# Tuning a helical minibinder against a Thalassospira cytochrome c domain protein

The surface this 72-residue binder covers on its target, a cytochrome c domain-containing protein from Thalassospira, combines helices and loops, with charged side chains scattered among nonpolar ones. All structures and binding effects described here are computed, not measured.

Target sequence: MSQHRSRMDIMKHCFALLGLCVLTSLATGSTALAQGQVDADPVAGISLPQTDVVRGKALFAARGCVVCHSVNNVGGNSGPSLDASNLDQSRNPFDFFARMWRGADQMLHLQSADLGYQIDFDGQDLADIYAFVQNAEAQEGFTEDDLTDRIREIIDNGPSVGRN

Starting binder: MDEYAAKALYQDSQQMLSAYQNGADAKAVKKGLKEVDKILKEVKGDKKYYKKIKSVRKQLKKLLKEIEKNQQ

Co-folded model of the target and the binder:
Amino acid sequence: MSQHRSRMDIMKHCFALLGLCVLTSLATGSTALAQGQVDADPVAGISLPQTDVVRGKALFAARGCVVCHSVNNVGGNSGPSLDASNLDQSRNPFDFFARMWRGADQMLHLQSADLGYQIDFDGQDLADIYAFVQNAEAQEGFTEDDLTDRIREIIDNGPSVGRN
Amino acid sequence: MDEYAAKALYQDSQQMLSAYQNGADAKAVKKGLKEVDKILKEVKGDKKYYKKIKSVRKQLKKLLKEIEKNQQ
Repeated sequence: MSQHRSRMDIMKHCFALLGLCVLTSLATGSTALAQGQVDADPVAGISLPQTDVVRGKALFAARGCVVCHSVNNVGGNSGPSLDASNLDQSRNPFDFFARMWRGADQMLHLQSADLGYQIDFDGQDLADIYAFVQNAEAQEGFTEDDLTDRIREIIDNGPSVGRN
Repeated sequence: MDEYAAKALYQDSQQMLSAYQNGADAKAVKKGLKEVDKILKEVKGDKKYYKKIKSVRKQLKKLLKEIEKNQQ
């Protein structure tokens, strides 16, 4: 839907067409209208993941993000809270990931010490986790019941050990 | 446990193995093995990923033996 090679062709043919038709205003309409923006055209060759906030919530708890990052006072506090109300208004996920990159030395160190592993994200994981982290409505349902026994034990006994 | 979480924990256990193969002492690998045992309890209801994570545990045990042999 992005390229309009036909735009050039259509402009020339539209002289013949538009003359009559009115523009067929239908011809292109709905989509352009519905979505907006063309341009929204994707950059050629790049695939952007669709998000799944339910998966992101599950990963946030099970992979141990919550061991260091609290949401609504659920979780540890060795890293900053990730309440959606506190996130950057830009809503740019790449800025969020850049912050993770800048803090990566400490995050990876704490992951190894407290989780026993470093979380092996792929792009879909990051998209889904970001979808949860930026979504205040989804976070309203995040409670202690989302934590497994393993994760809760680590929070209770591990993430604060270095601060005692 | 959700299949999403079980798959993700398998990926994380694979990362643990890879990181330890690049340089870890026996104490670190022993700690990682204890965490993998706890992960296996969580994912026990997902037969596919339970089996895959058990395979990672086996490789971690082999690595620990290799590290301990080289320290003698």

Initially, binder helix 1 lies against target R55, R63 and the G116–D120 loop, while helix 2 reaches target A113, T148, R150 and E153. Each trial mutates the working design, the best so far, and is compared with it.

## Trial 1: Q15E+M16L

Q15E+M16L scores far below the starting design. In helix 1, Q15 hydrogen-bonds to the backbone of target Q118 and touches D120, while M16 rests on target Y117. The variant has no reliable predicted pose, and either mutation could be responsible.

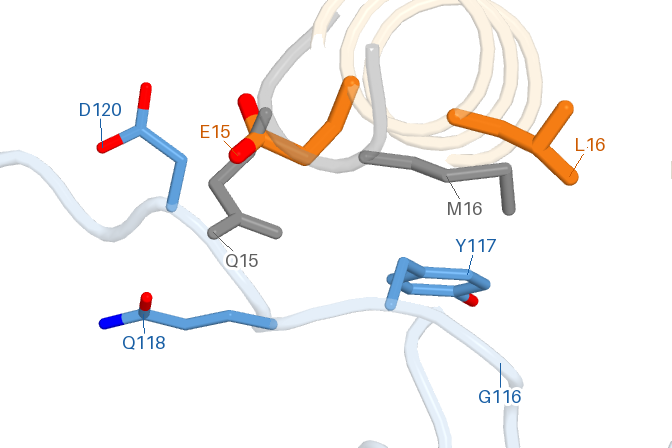
Q15E+M16L near target G116, Y117, Q118 and D120, with old side chains gray, new ones orange and target residues blue. Throughout, dashed lines are the polar contacts of just the one model drawn; the discussion ignores those that don't recur across predictions.

## Trial 2: I39V

I39V underperforms in silico. I39 in helix 2 leans on target R150, and valine offers one carbon less for that packing. This may weaken the contact, though the variant's placement is too uncertain to tell.

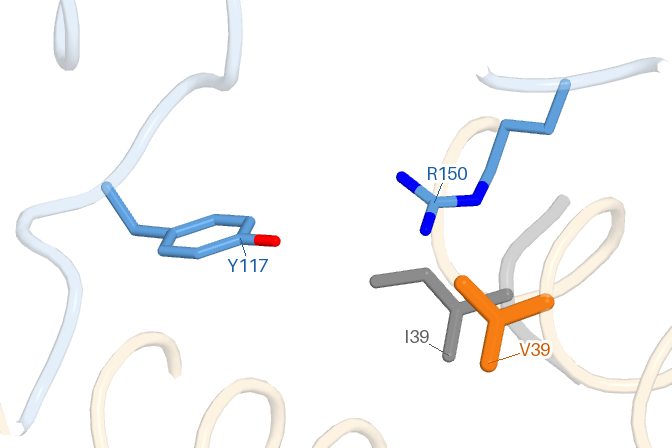
I39V with target Y117 and R150.

## Trial 3: D12N

D12N is expected to enhance affinity and becomes the working design. D12 in helix 1 forms a salt bridge with target R63, packs against Y117 and I119, and hydrogen-bonds to the D120 backbone. N12 instead hydrogen-bonds to R63, Y117 and the A62 backbone. An amide can both donate and accept hydrogen bonds, which may suit this spot better than a charge.

The pose also shifts. Binder Y4, A8 and L9 gain contacts with target D52, A62 and T148, respectively. Binder K31 loses target A113, and binder E42 loses its hydrogen bond to T148 and its packing against R150.

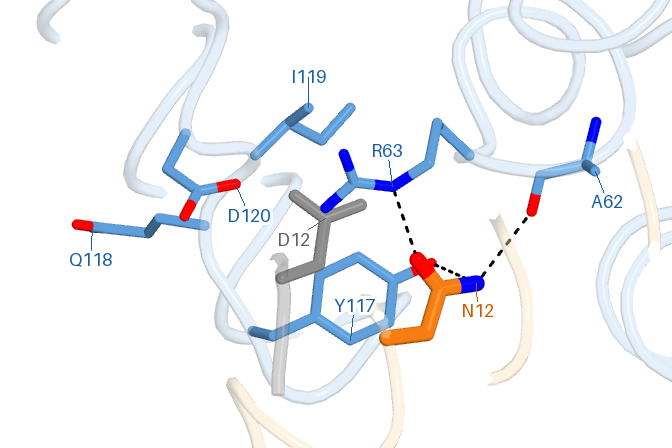
D12N among target A62, R63, Y117, I119 and D120.

## Trial 4: L9F

L9F scores far below the working design. L9 in helix 1 touches target T148, and phenylalanine adds A62 and I151. Binder M1 also picks up T148, but binder E35 stops packing against target R150. The ring may disturb the fit nearby, so extra contacts need not mean improvement.

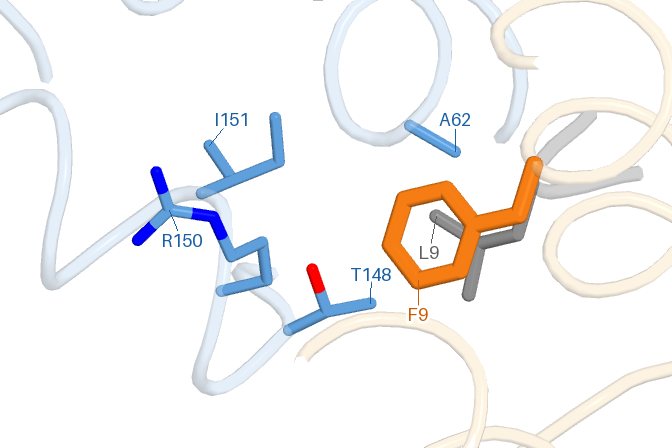
L9F beside target A62, T148, R150 and I151.

## Trial 5: N12K+E35D

Together, N12K+E35D are expected to reduce affinity sharply. Lysine replaces the hydrogen-bonding amide with a positive charge near target R63, while aspartate shortens the helix 2 side chain that forms a salt bridge with target R150. Both are plausible liabilities, but no dependable pose emerges and their effects cannot be separated.

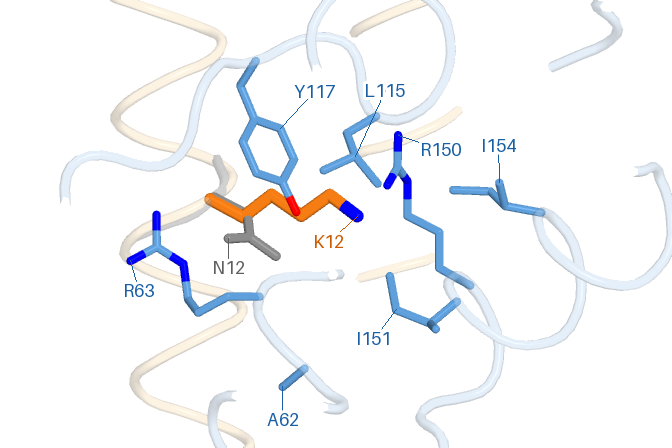
N12K overlaid on the earlier pose, near target A62, R63, Y117 and R150.

## Trial 6: M1G

M1G underperforms badly in silico, leaving the binder's placement uncertain. M1, in the N-terminal loop, only grazes target T148, so its contacts do not explain a drop this large.

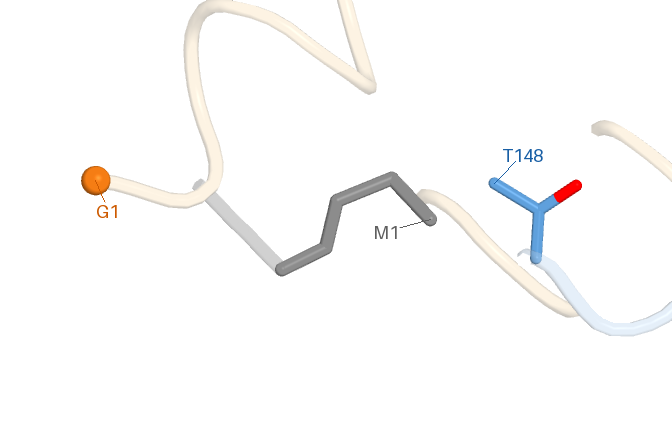
M1G overlaid on the earlier pose, with target T148.

## Trial 7: E42W

With E42W, the design scores far lower. E42 in helix 2 packs against target T148 and D149 and hydrogen-bonds to the D149 backbone, despite the neighboring negative charge. Tryptophan removes that repulsion, yet cannot be docked convincingly. The carboxylate's backbone bond may matter more.

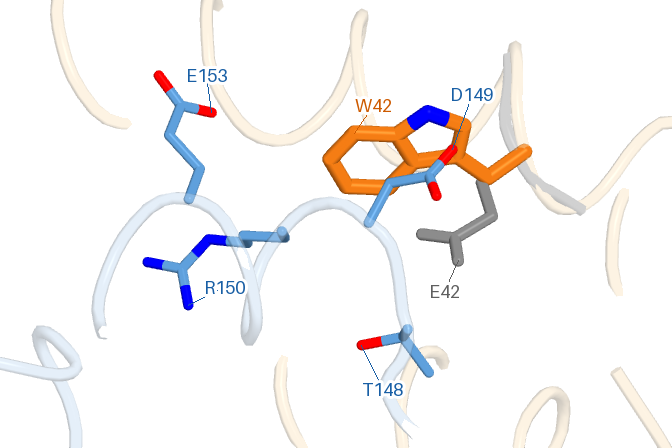
E42W overlaid on the earlier pose, near target T148, D149 and R150.

## Trial 8: Q11W

Q11W is expected to reduce affinity greatly. Q11 in helix 1 lies against target R63. Tryptophan can stack on arginine, but here it yields no trustworthy pose, perhaps because the ring crowds the neighboring polar contacts.

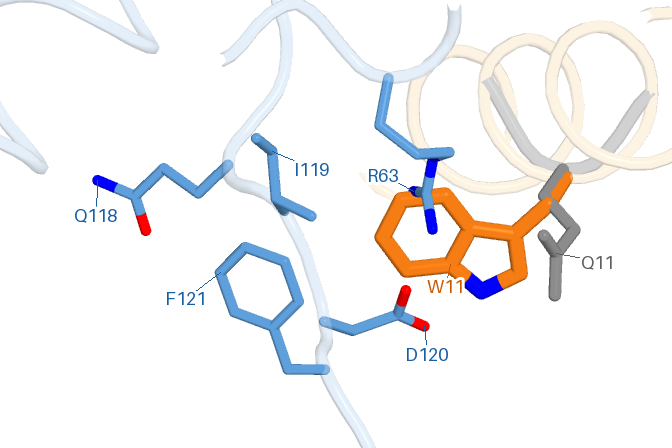
Q11W overlaid on the earlier pose, near target R63, I119 and D120.

## Trial 9: Y4M

Y4M scores well below the working design. Y4 in helix 1 hydrogen-bonds to target D52 and packs against V54, R55 and A58. Methionine has neither the hydroxyl nor the flat ring, which may be why the complex no longer settles in the prediction.

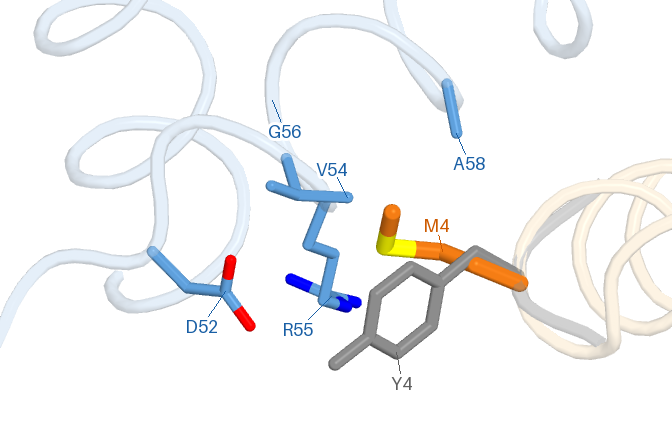
Y4M overlaid on the earlier pose, beside target D52, V54, R55 and A58.

## Trial 10: N12F+I39Y

The aromatic pair N12F+I39Y underperforms heavily in silico, with no clear binding mode. Phenylalanine cannot make N12's hydrogen bonds to target A62, R63 and Y117. I39 has no persistent target contact at this stage, so position 12 is the likelier cause, though the tyrosine could contribute.

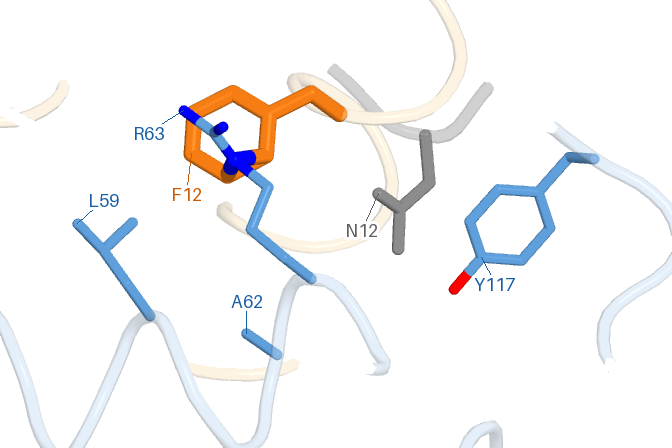
N12F with target L59, A62, R63 and Y117.

## Trial 11: E42V

A large reduction in affinity is expected from E42V. Valine is far smaller than tryptophan but also leaves the pose unresolved. That points toward the lost hydrogen bond to the target D149 backbone, rather than bulk alone.

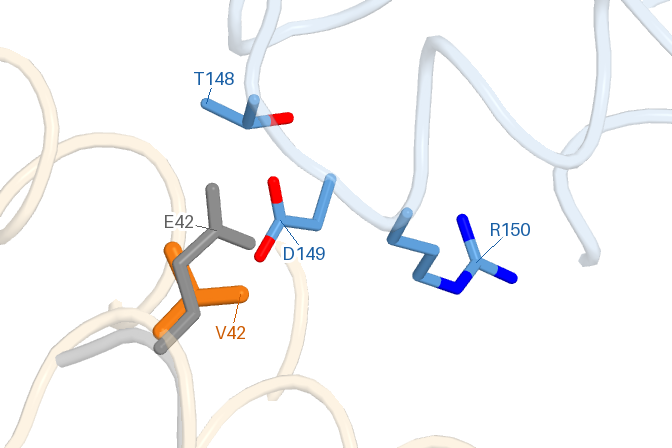
E42V overlaid on the earlier pose, near target T148, D149 and R150.

## Trial 12: Q15E

Q15E alone scores far above the working design and replaces it. Q15 hydrogen-bonds to target R63 and the Q118 and D120 backbones. E15 forms a salt bridge with R63, keeps the D120 backbone bond, and packs against Y117 and I119. The charge pairing probably drives the gain.

Trial 1 included this same mutation, but with M16L and with D12 still present. Either the leucine was harmful or two neighboring acids suited R63 poorly, and these trials cannot say which.

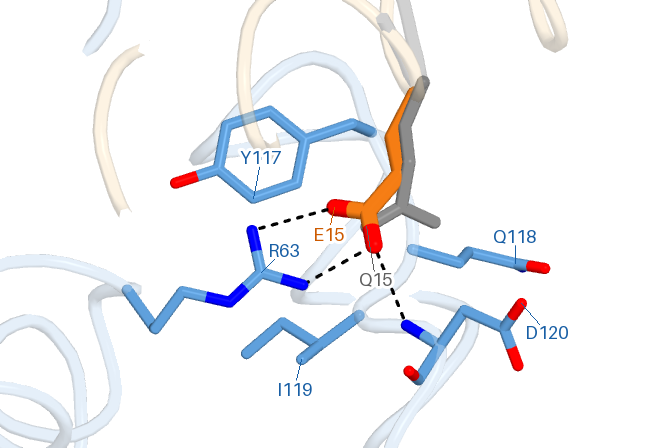
Q15E among target R63, Y117, Q118, I119 and D120.

## Trial 13: K31N

K31N scores about level with the working design and is not kept. K31 in helix 2 no longer holds any steady target contact, and asparagine merely brushes target V161, consistent with a peripheral position.

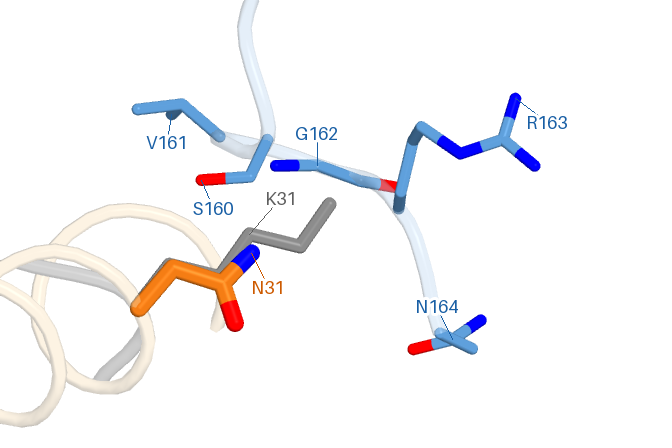
K31N near target S160 through N164.

## Trial 14: N12I+E15S

N12I+E15S is expected to reduce affinity substantially. Isoleucine removes the hydrogen-bonding amide, and serine removes the salt bridge to target R63. Losing both partners of that arginine could explain the uncertain pose, though neither mutation is tested alone.

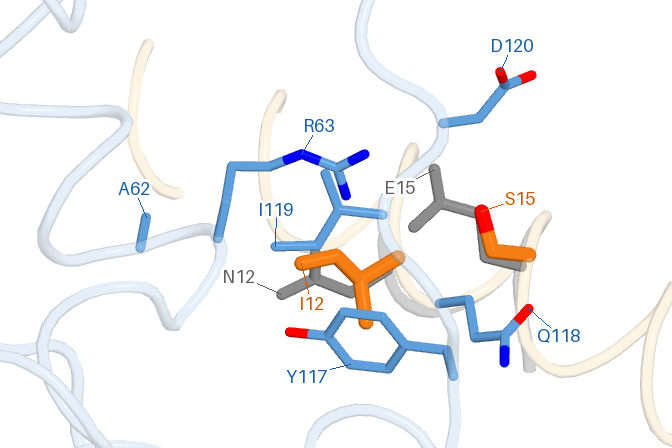
N12I+E15S overlaid on the earlier pose, near target A62, R63, Y117 and D120.

## Trial 15: A28Q

A28Q leaves predicted affinity essentially unchanged, so alanine stays. Neither side chain at this helix 2 position makes lasting contact with the target.

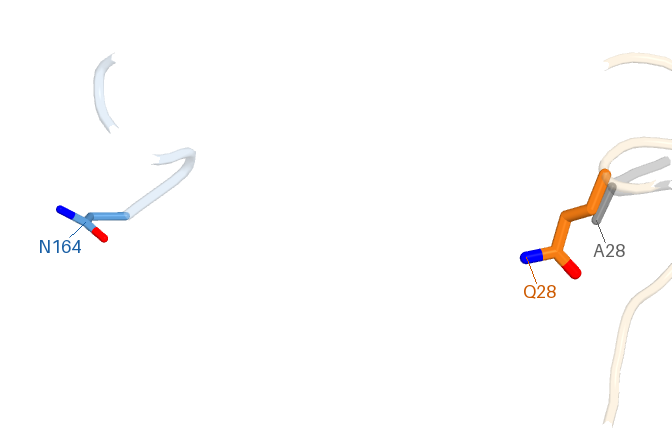
A28Q with target N164.

## Trial 16: E35Q

E35Q scores much lower than the working design, and its pose is unreliable. Glutamine keeps nearly the same shape but lacks the charge for a salt bridge with target R150, suggesting that this pairing helps anchor helix 2.

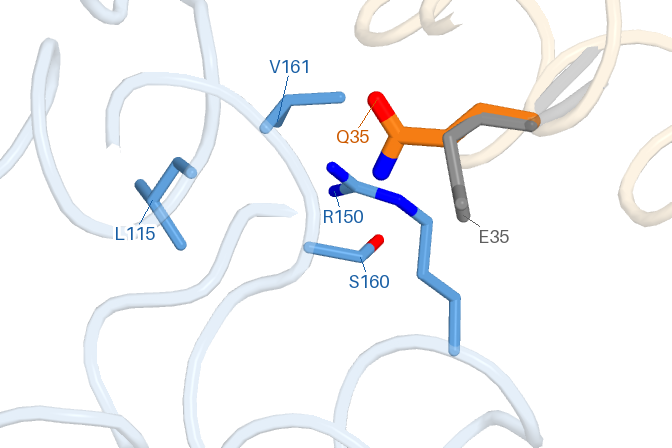
E35Q overlaid on the earlier pose, near target L115, R150 and V161.

## Trial 17: Y4R

Y4R underperforms by a wide margin in silico. Arginine could in principle pair with target D52, but it also brings positive charge toward R55, and no credible pose results. As with methionine, losing tyrosine's ring and hydroxyl is a plausible cause.

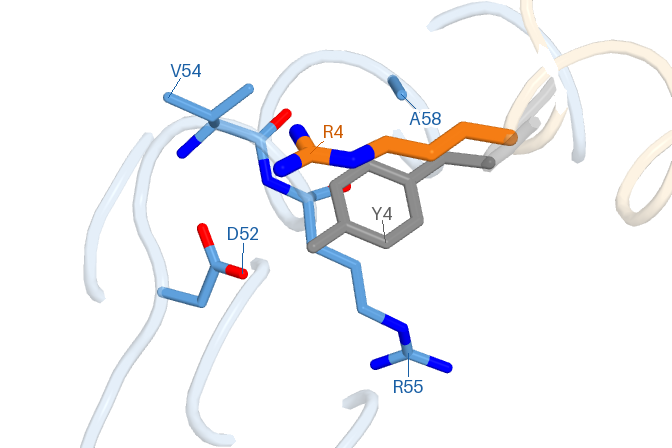
Y4R overlaid on the earlier pose, beside target D52, V54, R55 and A58.

## Trial 18: E42K

The charge reversal E42K is expected to reduce affinity severely. Lysine looks complementary to target D149, but it cannot accept a backbone hydrogen bond, and target R150 is close by. The pose is again undefined, so all three replacements lacking a carboxylate fare alike.

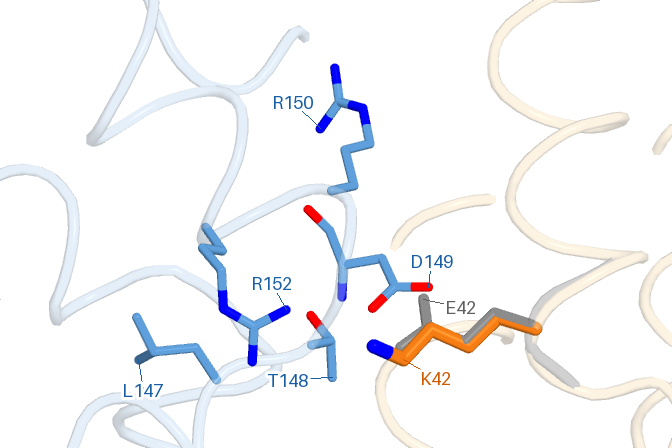
E42K overlaid on the earlier pose, near target T148, D149, R150 and R152.

## Trial 19: K38L+E42D

K38L+E42D outperforms the working design in silico and is kept. In helix 2, L38 gives up lysine's salt bridge with target E153 and packs against R150. D42 retains the contacts with T148 and D149, including the nearby like charge, and now hydrogen-bonds to the backbones of both D149 and R150.

Elsewhere, binder Y4 gains packing on target D52 but loses A58, and binder E15 loses I119. The leucine packing and the extra backbone bond could both help, and neither can take sole credit.

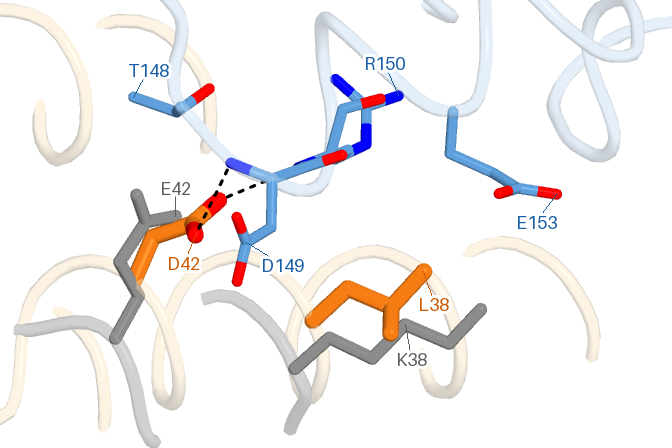
K38L+E42D beside target T148, D149, R150 and E153.

## What this target wants from a binder

The best design carries D12N+Q15E+K38L+E42D. It scores far above the start, and its interface is predicted with confidence.

Final binder: MDEYAAKALYQNSQEMLSAYQNGADAKAVKKGLKEVDLILKDVKGDKKYYKKIKSVRKQLKKLLKEIEKNQQ

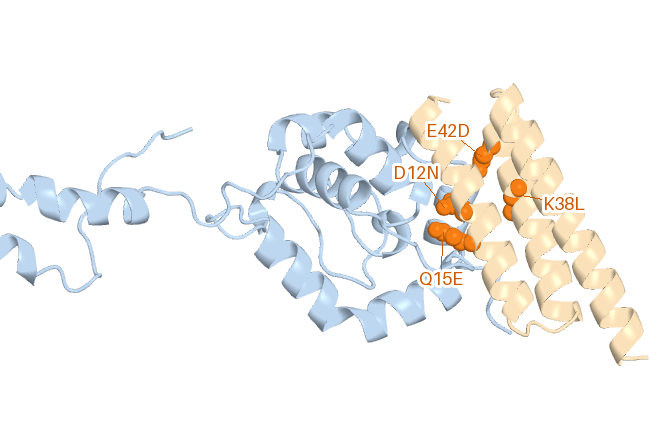
The final complex, with the target pale blue, the binder pale orange and side chains changed from the start as orange spheres.

The predictions favor a binder built around two target arginines. At R63, helix 1 does best with a neutral amide at position 12 and glutamate at 15, both of which also touch target Y117. Tyrosine at binder position 4 supplies a ring for target V54 and R55 and a hydroxyl for D52, while binder A8, L9 and M16 add nonpolar packing.

At target R150, the predictions favor glutamate at binder position 35, with L38 and I39 packing alongside. Position 42 appears to need a carboxylate for the loop backbone, even with target D149 nearby.

The modelled results argue against large aromatics at binder positions 9 and 11, neutralizing E35, replacing Y4, and putting nonpolar or positive side chains at 42. M1G also costs heavily, for unclear reasons, whereas positions 28 and 31 tolerate the polar replacements tried.